# Fitting a minibinder to the rings and charges of a bacterial phosphatase

Aromatic rings and charged side chains ask different things of a binder. Rings need a close-fitting, largely nonpolar cover, while charges need partners that can make up for the water they give up. This site on a bacterial serine/threonine protein phosphatase posed both problems, with tyrosines, a histidine and a tryptophan lying among basic and acidic residues.

Nothing here was measured in an experiment: the structures and the effects on binding are all computational predictions.

Target sequence: MSRIHKPKRTLVIGDIHGCLSAFDTLLATVNPQQCDQIVTLGDYIDRGPNSKAIINRLIELHRRGQLVALRGNHELMMLRAREGDRYELYHWLTAGGESTLASYSQTATTKGLASIPDEHWNFLENICVNWWETTSHFFVHANVYPNLPLNQQPERMLFWQKFTNPPPHCSGKTMVCGHTSQKSGQPISIGHAICIDTWVYGRGWLTCLDVVSGRIWQANQTGQLQMAWIDDYYQKYSKRYYRA

Starting minibinder, 75 residues long: MSKEKLERLKKKFWKIAFRAIKFVTNLSEKEIEKIAKEGLKDFIKELKKDPDFFDDDDDQIAYFAHKWIKGYAER

A model of the two together, with the target as the first chain:
């Protein structure tokens, strides 16, 4: 039954960081169909202005049965801040959590935590996953140790390790990840690994990749669009590999 | 790692750690400085062990600093 269980497209979206205008613009252009799988790579919140609205959009996509939502380090920090631990709260607030709180309330104070709906906590805690995989790809927020199965990867790798010339994973599958903001606004492929965090909350873009066709759509917060192919951003893997 | 990059990362760690300890405790600045100095020694060890984890991005340094401070407080 492989045809029945395969989506028409697998559409992967990089770090959103509350950038609602870019997200809505991107999806309007990509025009996902019901048979498409959407994978979001985490970091939905913080920095940008509309974290609450982004979470609402993702819950809607999940309700339609289309979404695999990964957890990013920013969602992990927010969940830990909820537990009332002041060390975790301060970490989150200084990483951009104030903008998330402001999106739920009139102030960027800890009183905004009470304004966060239970449905949003449930999404972050129970609906988000730490990885996902298909026959040919796997999806993580940040990175992996190459010799460990996905279910044995430590937090430091899955959520925090930067995309710095990662070696091929023992599964033989292509990694697709976010987390490491490409300040050029360009995704990067080294063949066996692809990073699509393209710095949407700064001067960059929100990136969507069709992992099968290699088609890329990008949108920014001012409603601009561009299109490309992932192979336009190929960089040859080597020990002396140079990054733009 | 260049000498210039090492000094920049050490300064970033100090600033992040000092502010975090000040926010989460009622300690004097003198005591905060003592704790931050201990954290800096461990940060330098971590820089040597895993230099590619850290760059000029505050997020990675903050991750280490906050985990270190929480662990220190739980001793």

In the starting model, the binder's helices 1 and 3 lay against a target helix bearing R86, Y87, Y90 and H91. Helix 2, the following loop and the start of helix 3 met a second patch, around the target's R156, W160 and K162. Each mutant carried one or more swaps in the binder and was compared with the running best from which it was made.

## The W160 edge and the tyrosine face

The first mutant combined E46D in helix 2, D57E in the loop and Q60R in helix 3, and was flagged for a large predicted loss of affinity. Beforehand, the binder's E46 and D57 had formed salt bridges with the target's R156 and K162, respectively, while its Q60 hydrogen-bonded to the backbone of target W160. The mutant could not be placed reliably on the target. An arginine beside target K162 may have been repelled, but no single swap can be blamed.

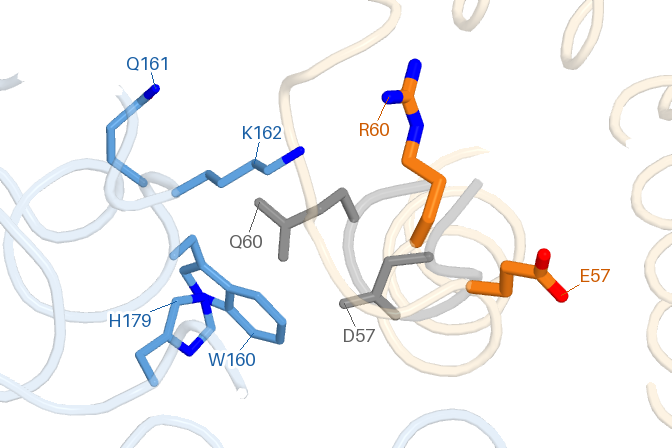
Q60R and D57E with target W160, Q161, K162 and H179, showing old side chains in gray, new ones in orange and target residues in blue. In every panel, a dashed line is a polar contact in that particular model; only those that persist from model to model count as bonds in the text.

I21V, in helix 1, was predicted to weaken binding. Neither the isoleucine nor the valine, which is one carbon smaller, kept up any contact with the target, so the contacts do not explain the result.

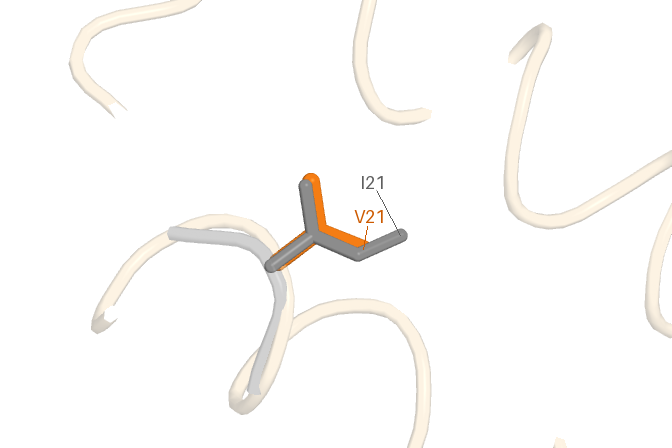
I21V, with no target residue near enough to be drawn.

As a result of H66I, in helix 3, modelled affinity rose, and this mutant became the running best. The histidine had rested against the target's Y90 and H91, whereas the isoleucine sat against Y87 and H91. A branched, nonpolar side chain plausibly fitted among these rings better than a flat, polar one. Elsewhere, binder Q60 gained a hydrogen bond to target H179, and binder A73 lost its contact with target Y87.

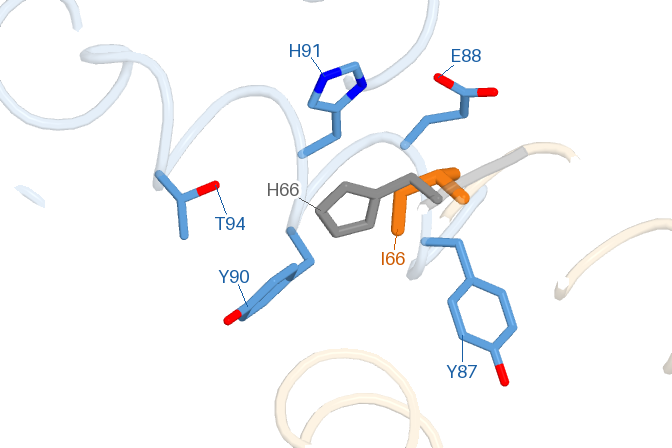
H66I among target Y87, E88, Y90, H91 and T94.

On this new background, I21V was binding-neutral in the prediction. Both side chains only grazed the target's Y87, so the missing carbon had little direct packing to give up.

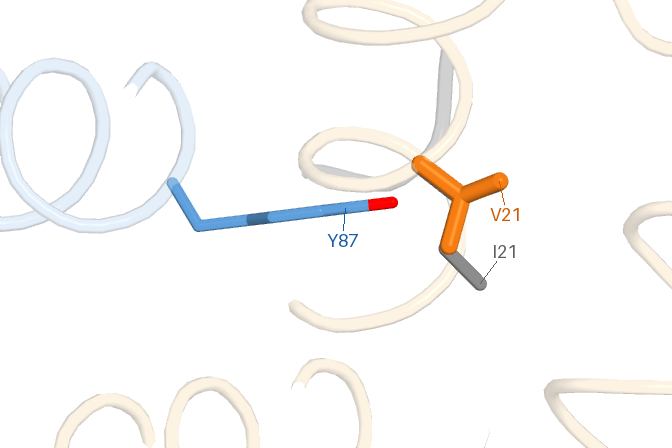
I21V beside target Y87.

## Around R156 and Y90

The loop swap D50G was flagged for a predicted loss of affinity. The aspartate had formed a salt bridge with the target's R156, and glycine made no lasting contact in its place. That suggests the charge pair was useful, although glycine may also have loosened the loop.

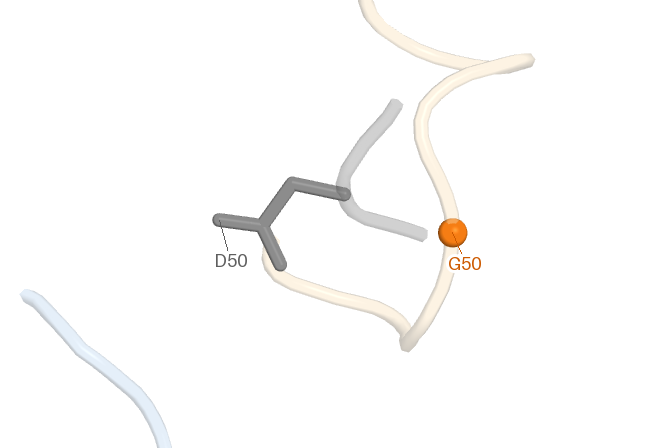
D50G, with the old binder laid onto the new pose and no target residue close enough to draw.

F23L, in helix 1, was predicted to weaken binding sharply. Like the phenylalanine, the leucine lay against the target's Y90, and a backbone hydrogen bond to target R86 even appeared, though the bond between binder Q60 and target H179 was lost. A likely reading is that Y90 was better matched by a broad aromatic ring than by a smaller aliphatic group.

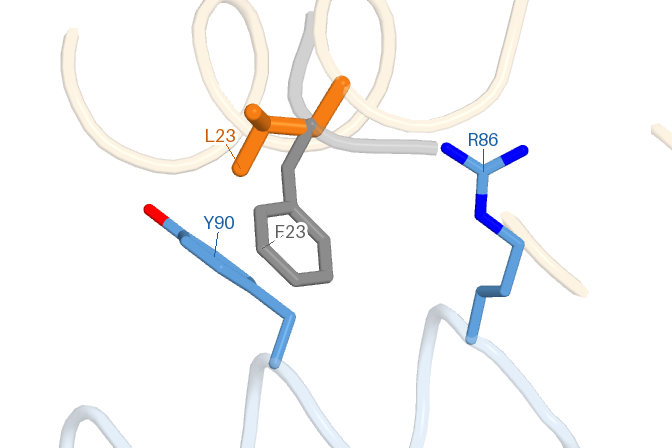
F23L with target R86 and Y90.

With D52S, in the loop, computed affinity was neither gained nor lost, and the swap was not kept. Aspartate and serine both leaned on the target's T164. That neighbor is uncharged, which may be why this acid was easier to spare than the binder's D50.

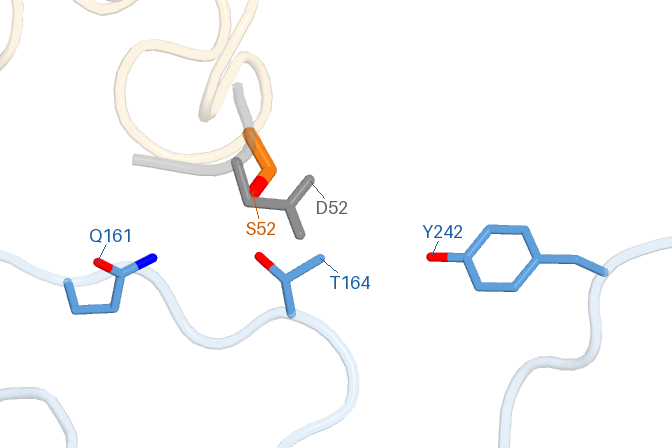
D52S with target Q161, T164 and Y242.

E46Y, in helix 2, was a predicted loss for binding. The glutamate's salt bridge to target R156 became a hydrogen bond from tyrosine, and the binder's D52 and Q60 lost touch with the target's T164 and H179, respectively. As at binder position 50, the arginine seemed to favor a negatively charged partner over a neutral one.

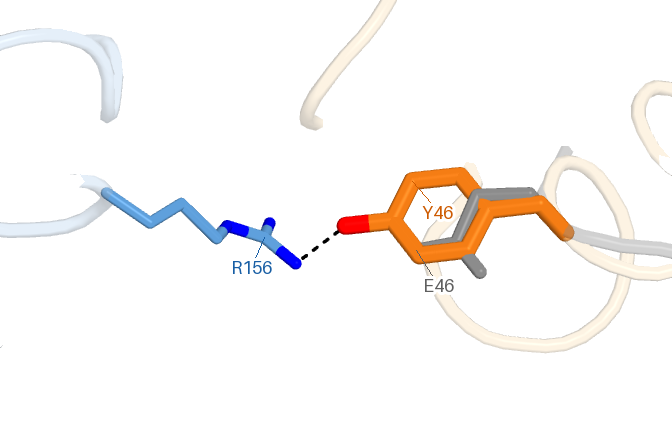
E46Y facing target R156.

## Helix 3 and the loop before it

I66L, in helix 3, was flagged for a large drop in predicted affinity. Leucine kept the contact with target H91 but traded Y87 for Y90, returning to the pattern of the original histidine, and binder Q60 lost its bond to target H179. Leucine and isoleucine have the same atoms and differ in where they branch. Hydrophobicity alone therefore seems insufficient here, and the shape that reached Y87 probably mattered.

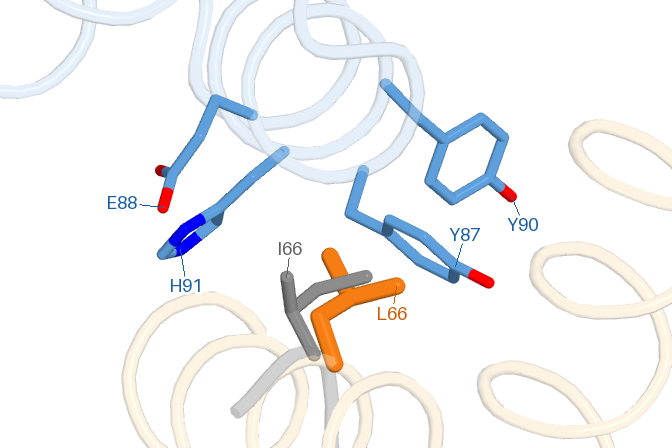
I66L among target Y87, E88, Y90 and H91.

The next mutant joined F53T in the loop with A62P and I69T in helix 3, and was predicted to bind far more weakly. Binder F53 had nestled against the target's R156, W160 and Q161, but threonine only skimmed R156. The salt bridges from binder E46 and D50 to that arginine also disappeared. Proline, like the alanine before it, hardly met target H91, and threonine at position 69 still touched target Y87.

New packing elsewhere, including binder D59 against target W160, did not compensate. The lost ring and a proline that could strain the helix are both plausible causes, but the three swaps were not tested separately.

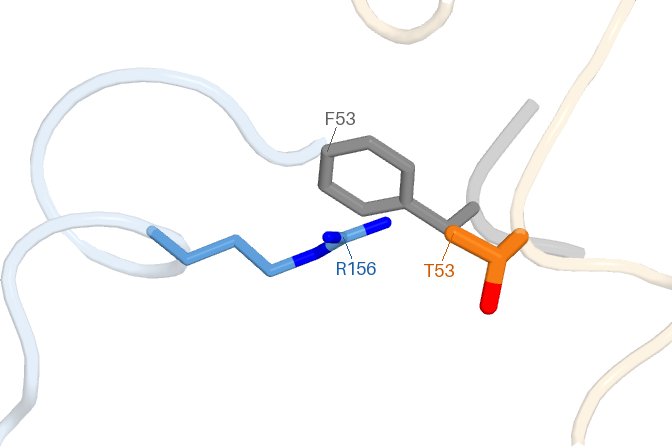
F53T near target R156, with the old binder laid onto the new pose.

As a result of Y63Q, in helix 3, expected affinity fell steeply. Tyrosine and glutamine both contacted the target's H91 and W160, so a change of partners does not explain the fall. Presumably a flexible, polar amide filled the space between those rings less well than a rigid aromatic side chain.

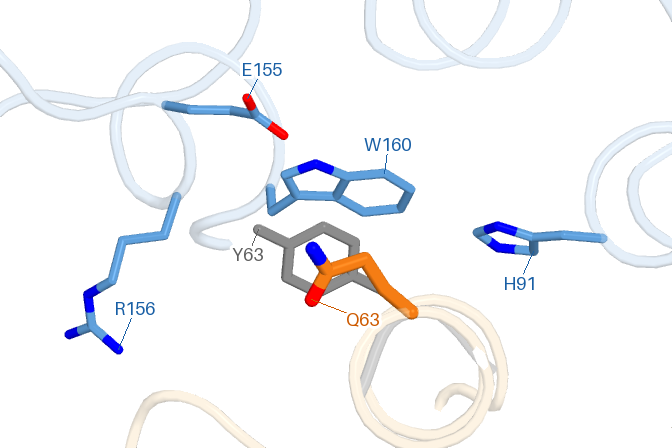
Y63Q with target H91, E155, R156 and W160.

I69G, farther along helix 3, was a loss for modelled binding. Isoleucine had pressed against target Y87, which glycine could scarcely reach. Other contacts shifted too: binder D59 moved its salt bridge from target R47 to K162, binder Y63 gained a hydrogen bond to target E155, and binder Q60 lost its bond to target H179. Removing the side chain probably cost both cover for Y87 and some helix stability.

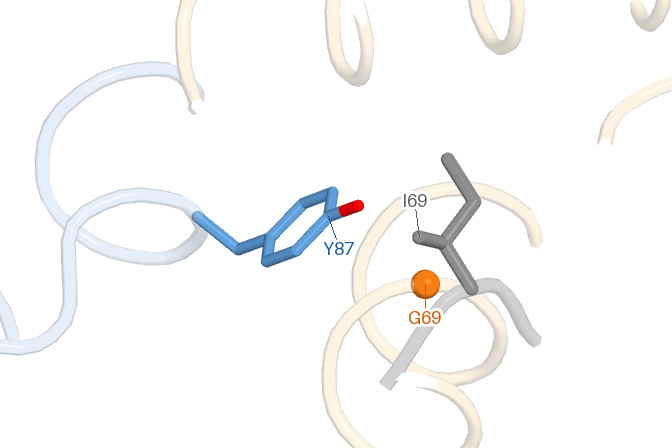
I69G beside target Y87.

## The corner at R86 and Y87

V24A, in helix 1, was flagged for a predicted gain in affinity and joined H66I in the running best. Alanine kept valine's contacts with the target's R86 and Y87, and the neighboring binder residue F23 now also lay against R86. The smaller side chain may have let the helix settle more snugly, and alanine generally favors helices more than valine does.

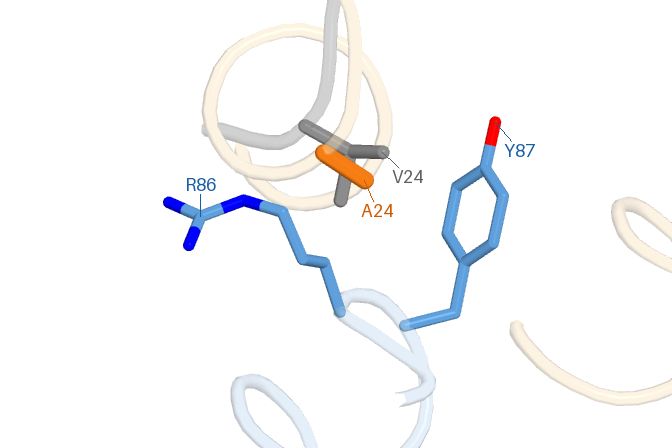
V24A with target R86 and Y87.

I21V, tried again with that alanine a turn away, was predicted to leave binding about the same. Either residue made only glancing contact with target Y87, consistent with a position at the fringe of the interface. The isoleucine stayed.

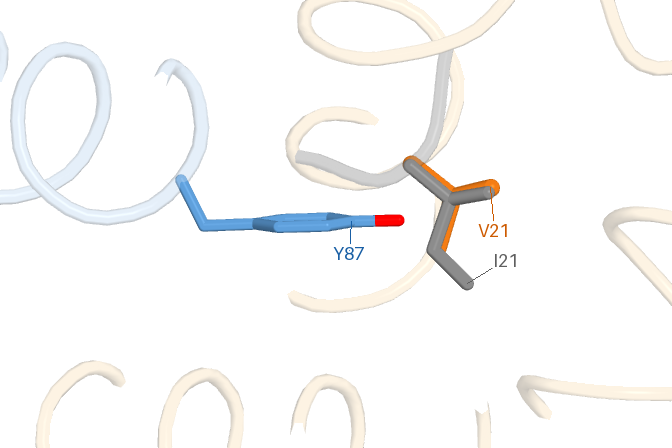
I21V near target Y87.

With K70Q, in helix 3, computed affinity hardly moved, and the lysine was retained. Its salt bridges to the target's D85 and E88 became hydrogen bonds in the mutant, while packing against Y87 persisted. The binder's D59 and A62 picked up contacts with target H91, but its K67 came close to the like charge of target R80. These changes may have cancelled out, or a neutral polar partner may have been enough for these acids.

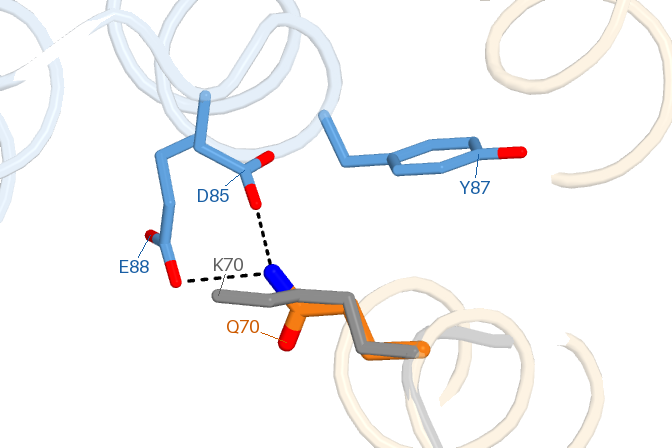
K70Q with target D85, Y87 and E88.

## The basic patch and the Y90 flank

Together, E46D in helix 2, F54Y in the loop and I69L in helix 3 were a predicted gain for binding, and all three entered the running best. The shorter aspartate preserved the salt bridge to target R156. The tyrosine brushed that arginine, where phenylalanine had made no persistent contact, and leucine took over isoleucine's place against target Y87.

The loop's contacts also changed: binder D52 left target T164 for a backbone hydrogen bond with Q161, and binder D55 formed a salt bridge with target K162. Binder A20 reached target Y87, while binder Y63 lost its packing with target H91 and binder K70 its salt bridge to target D85. These conservative swaps may have improved the overall seating, but none can be credited alone.

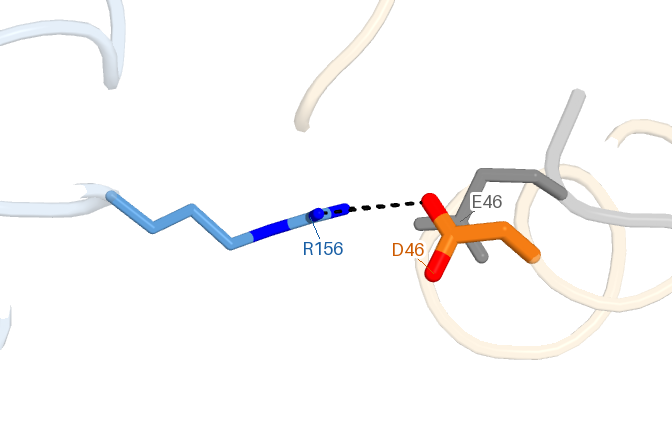
E46D facing target R156.

R19L, in helix 1, was flagged as making no real difference to predicted affinity and was not carried forward. Both residues lay against target Y90, which suggests that the arginine served there through its hydrocarbon stem more than its charge.

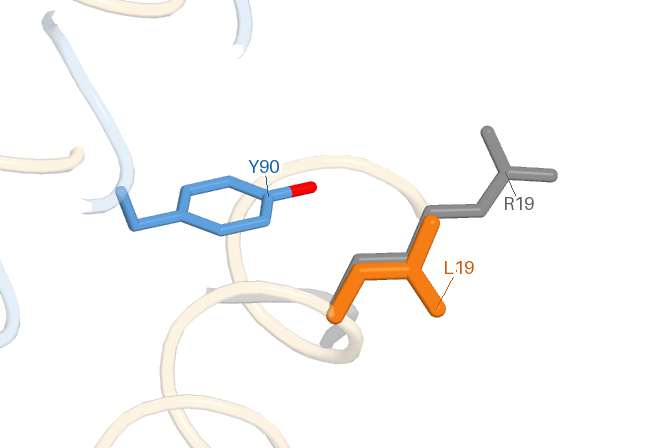
R19L beside target Y90.

Q60W, in helix 3, was predicted to weaken binding. Glutamine had hydrogen-bonded to the backbone of target W160 and rested against K162, whereas tryptophan lay against R156. Binder F53 lost its contact with target W160, and the recently formed bonds from binder D52 and D55 vanished, although binder Y63 gained contacts with target E155. The bulky ring probably could not reproduce the amide's hydrogen bond and disturbed the neighboring loop.

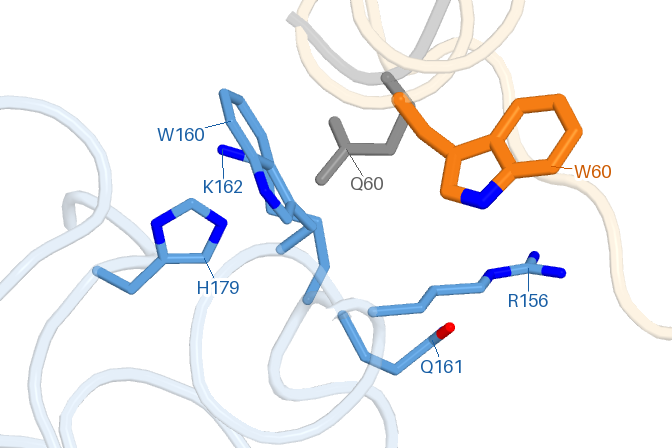
Q60W with target R156, W160, Q161, K162 and H179.

## The whole interface

The best design overall carried V24A, E46D, F54Y, H66I and I69L. It was predicted to bind far better than the starting design, and its interface was modelled with confidence.

Its sequence: MSKEKLERLKKKFWKIAFRAIKFATNLSEKEIEKIAKEGLKDFIKDLKKDPDFYDDDDDQIAYFAIKWLKGYAER

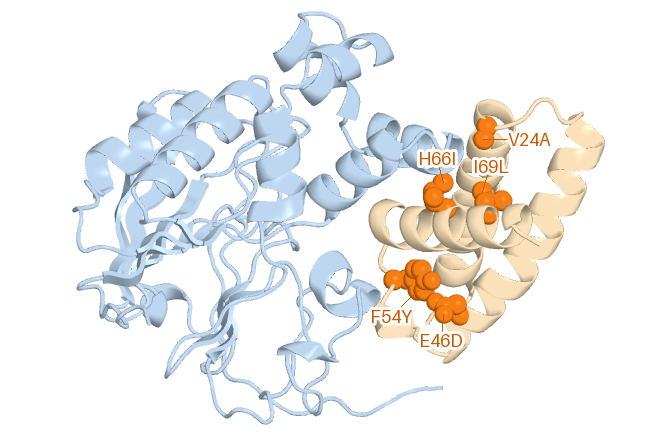
The final complex, with the target in pale blue, the binder in pale orange and the side chains that differ from the start as orange spheres.

Against the target's tyrosine-bearing helix, the predictions favored closely fitted nonpolar side chains: phenylalanine at binder position 23 for Y90, a small alanine at 24 for R86 and Y87, isoleucine at 66 for Y87 and H91, and leucine or isoleucine at 69 to cover Y87. Binder positions 19, 52 and 70 each tolerated the uncharged replacement tried, while valine at 21 never helped.

At the basic patch, they favored acids at binder positions 46 and 50 for target R156, tyrosine at 63 against target W160, and glutamine at 60 to reach that tryptophan's backbone. Binder F53 and the loop aspartates facing target K162 also carried contacts, though they were never changed alone. The changes to avoid, by these predictions, were neutralizing the partners of R156, removing the rings at 23 or 63, putting a bulky residue at 60, stripping the side chain from 69, and treating leucine as a stand-in for isoleucine at 66.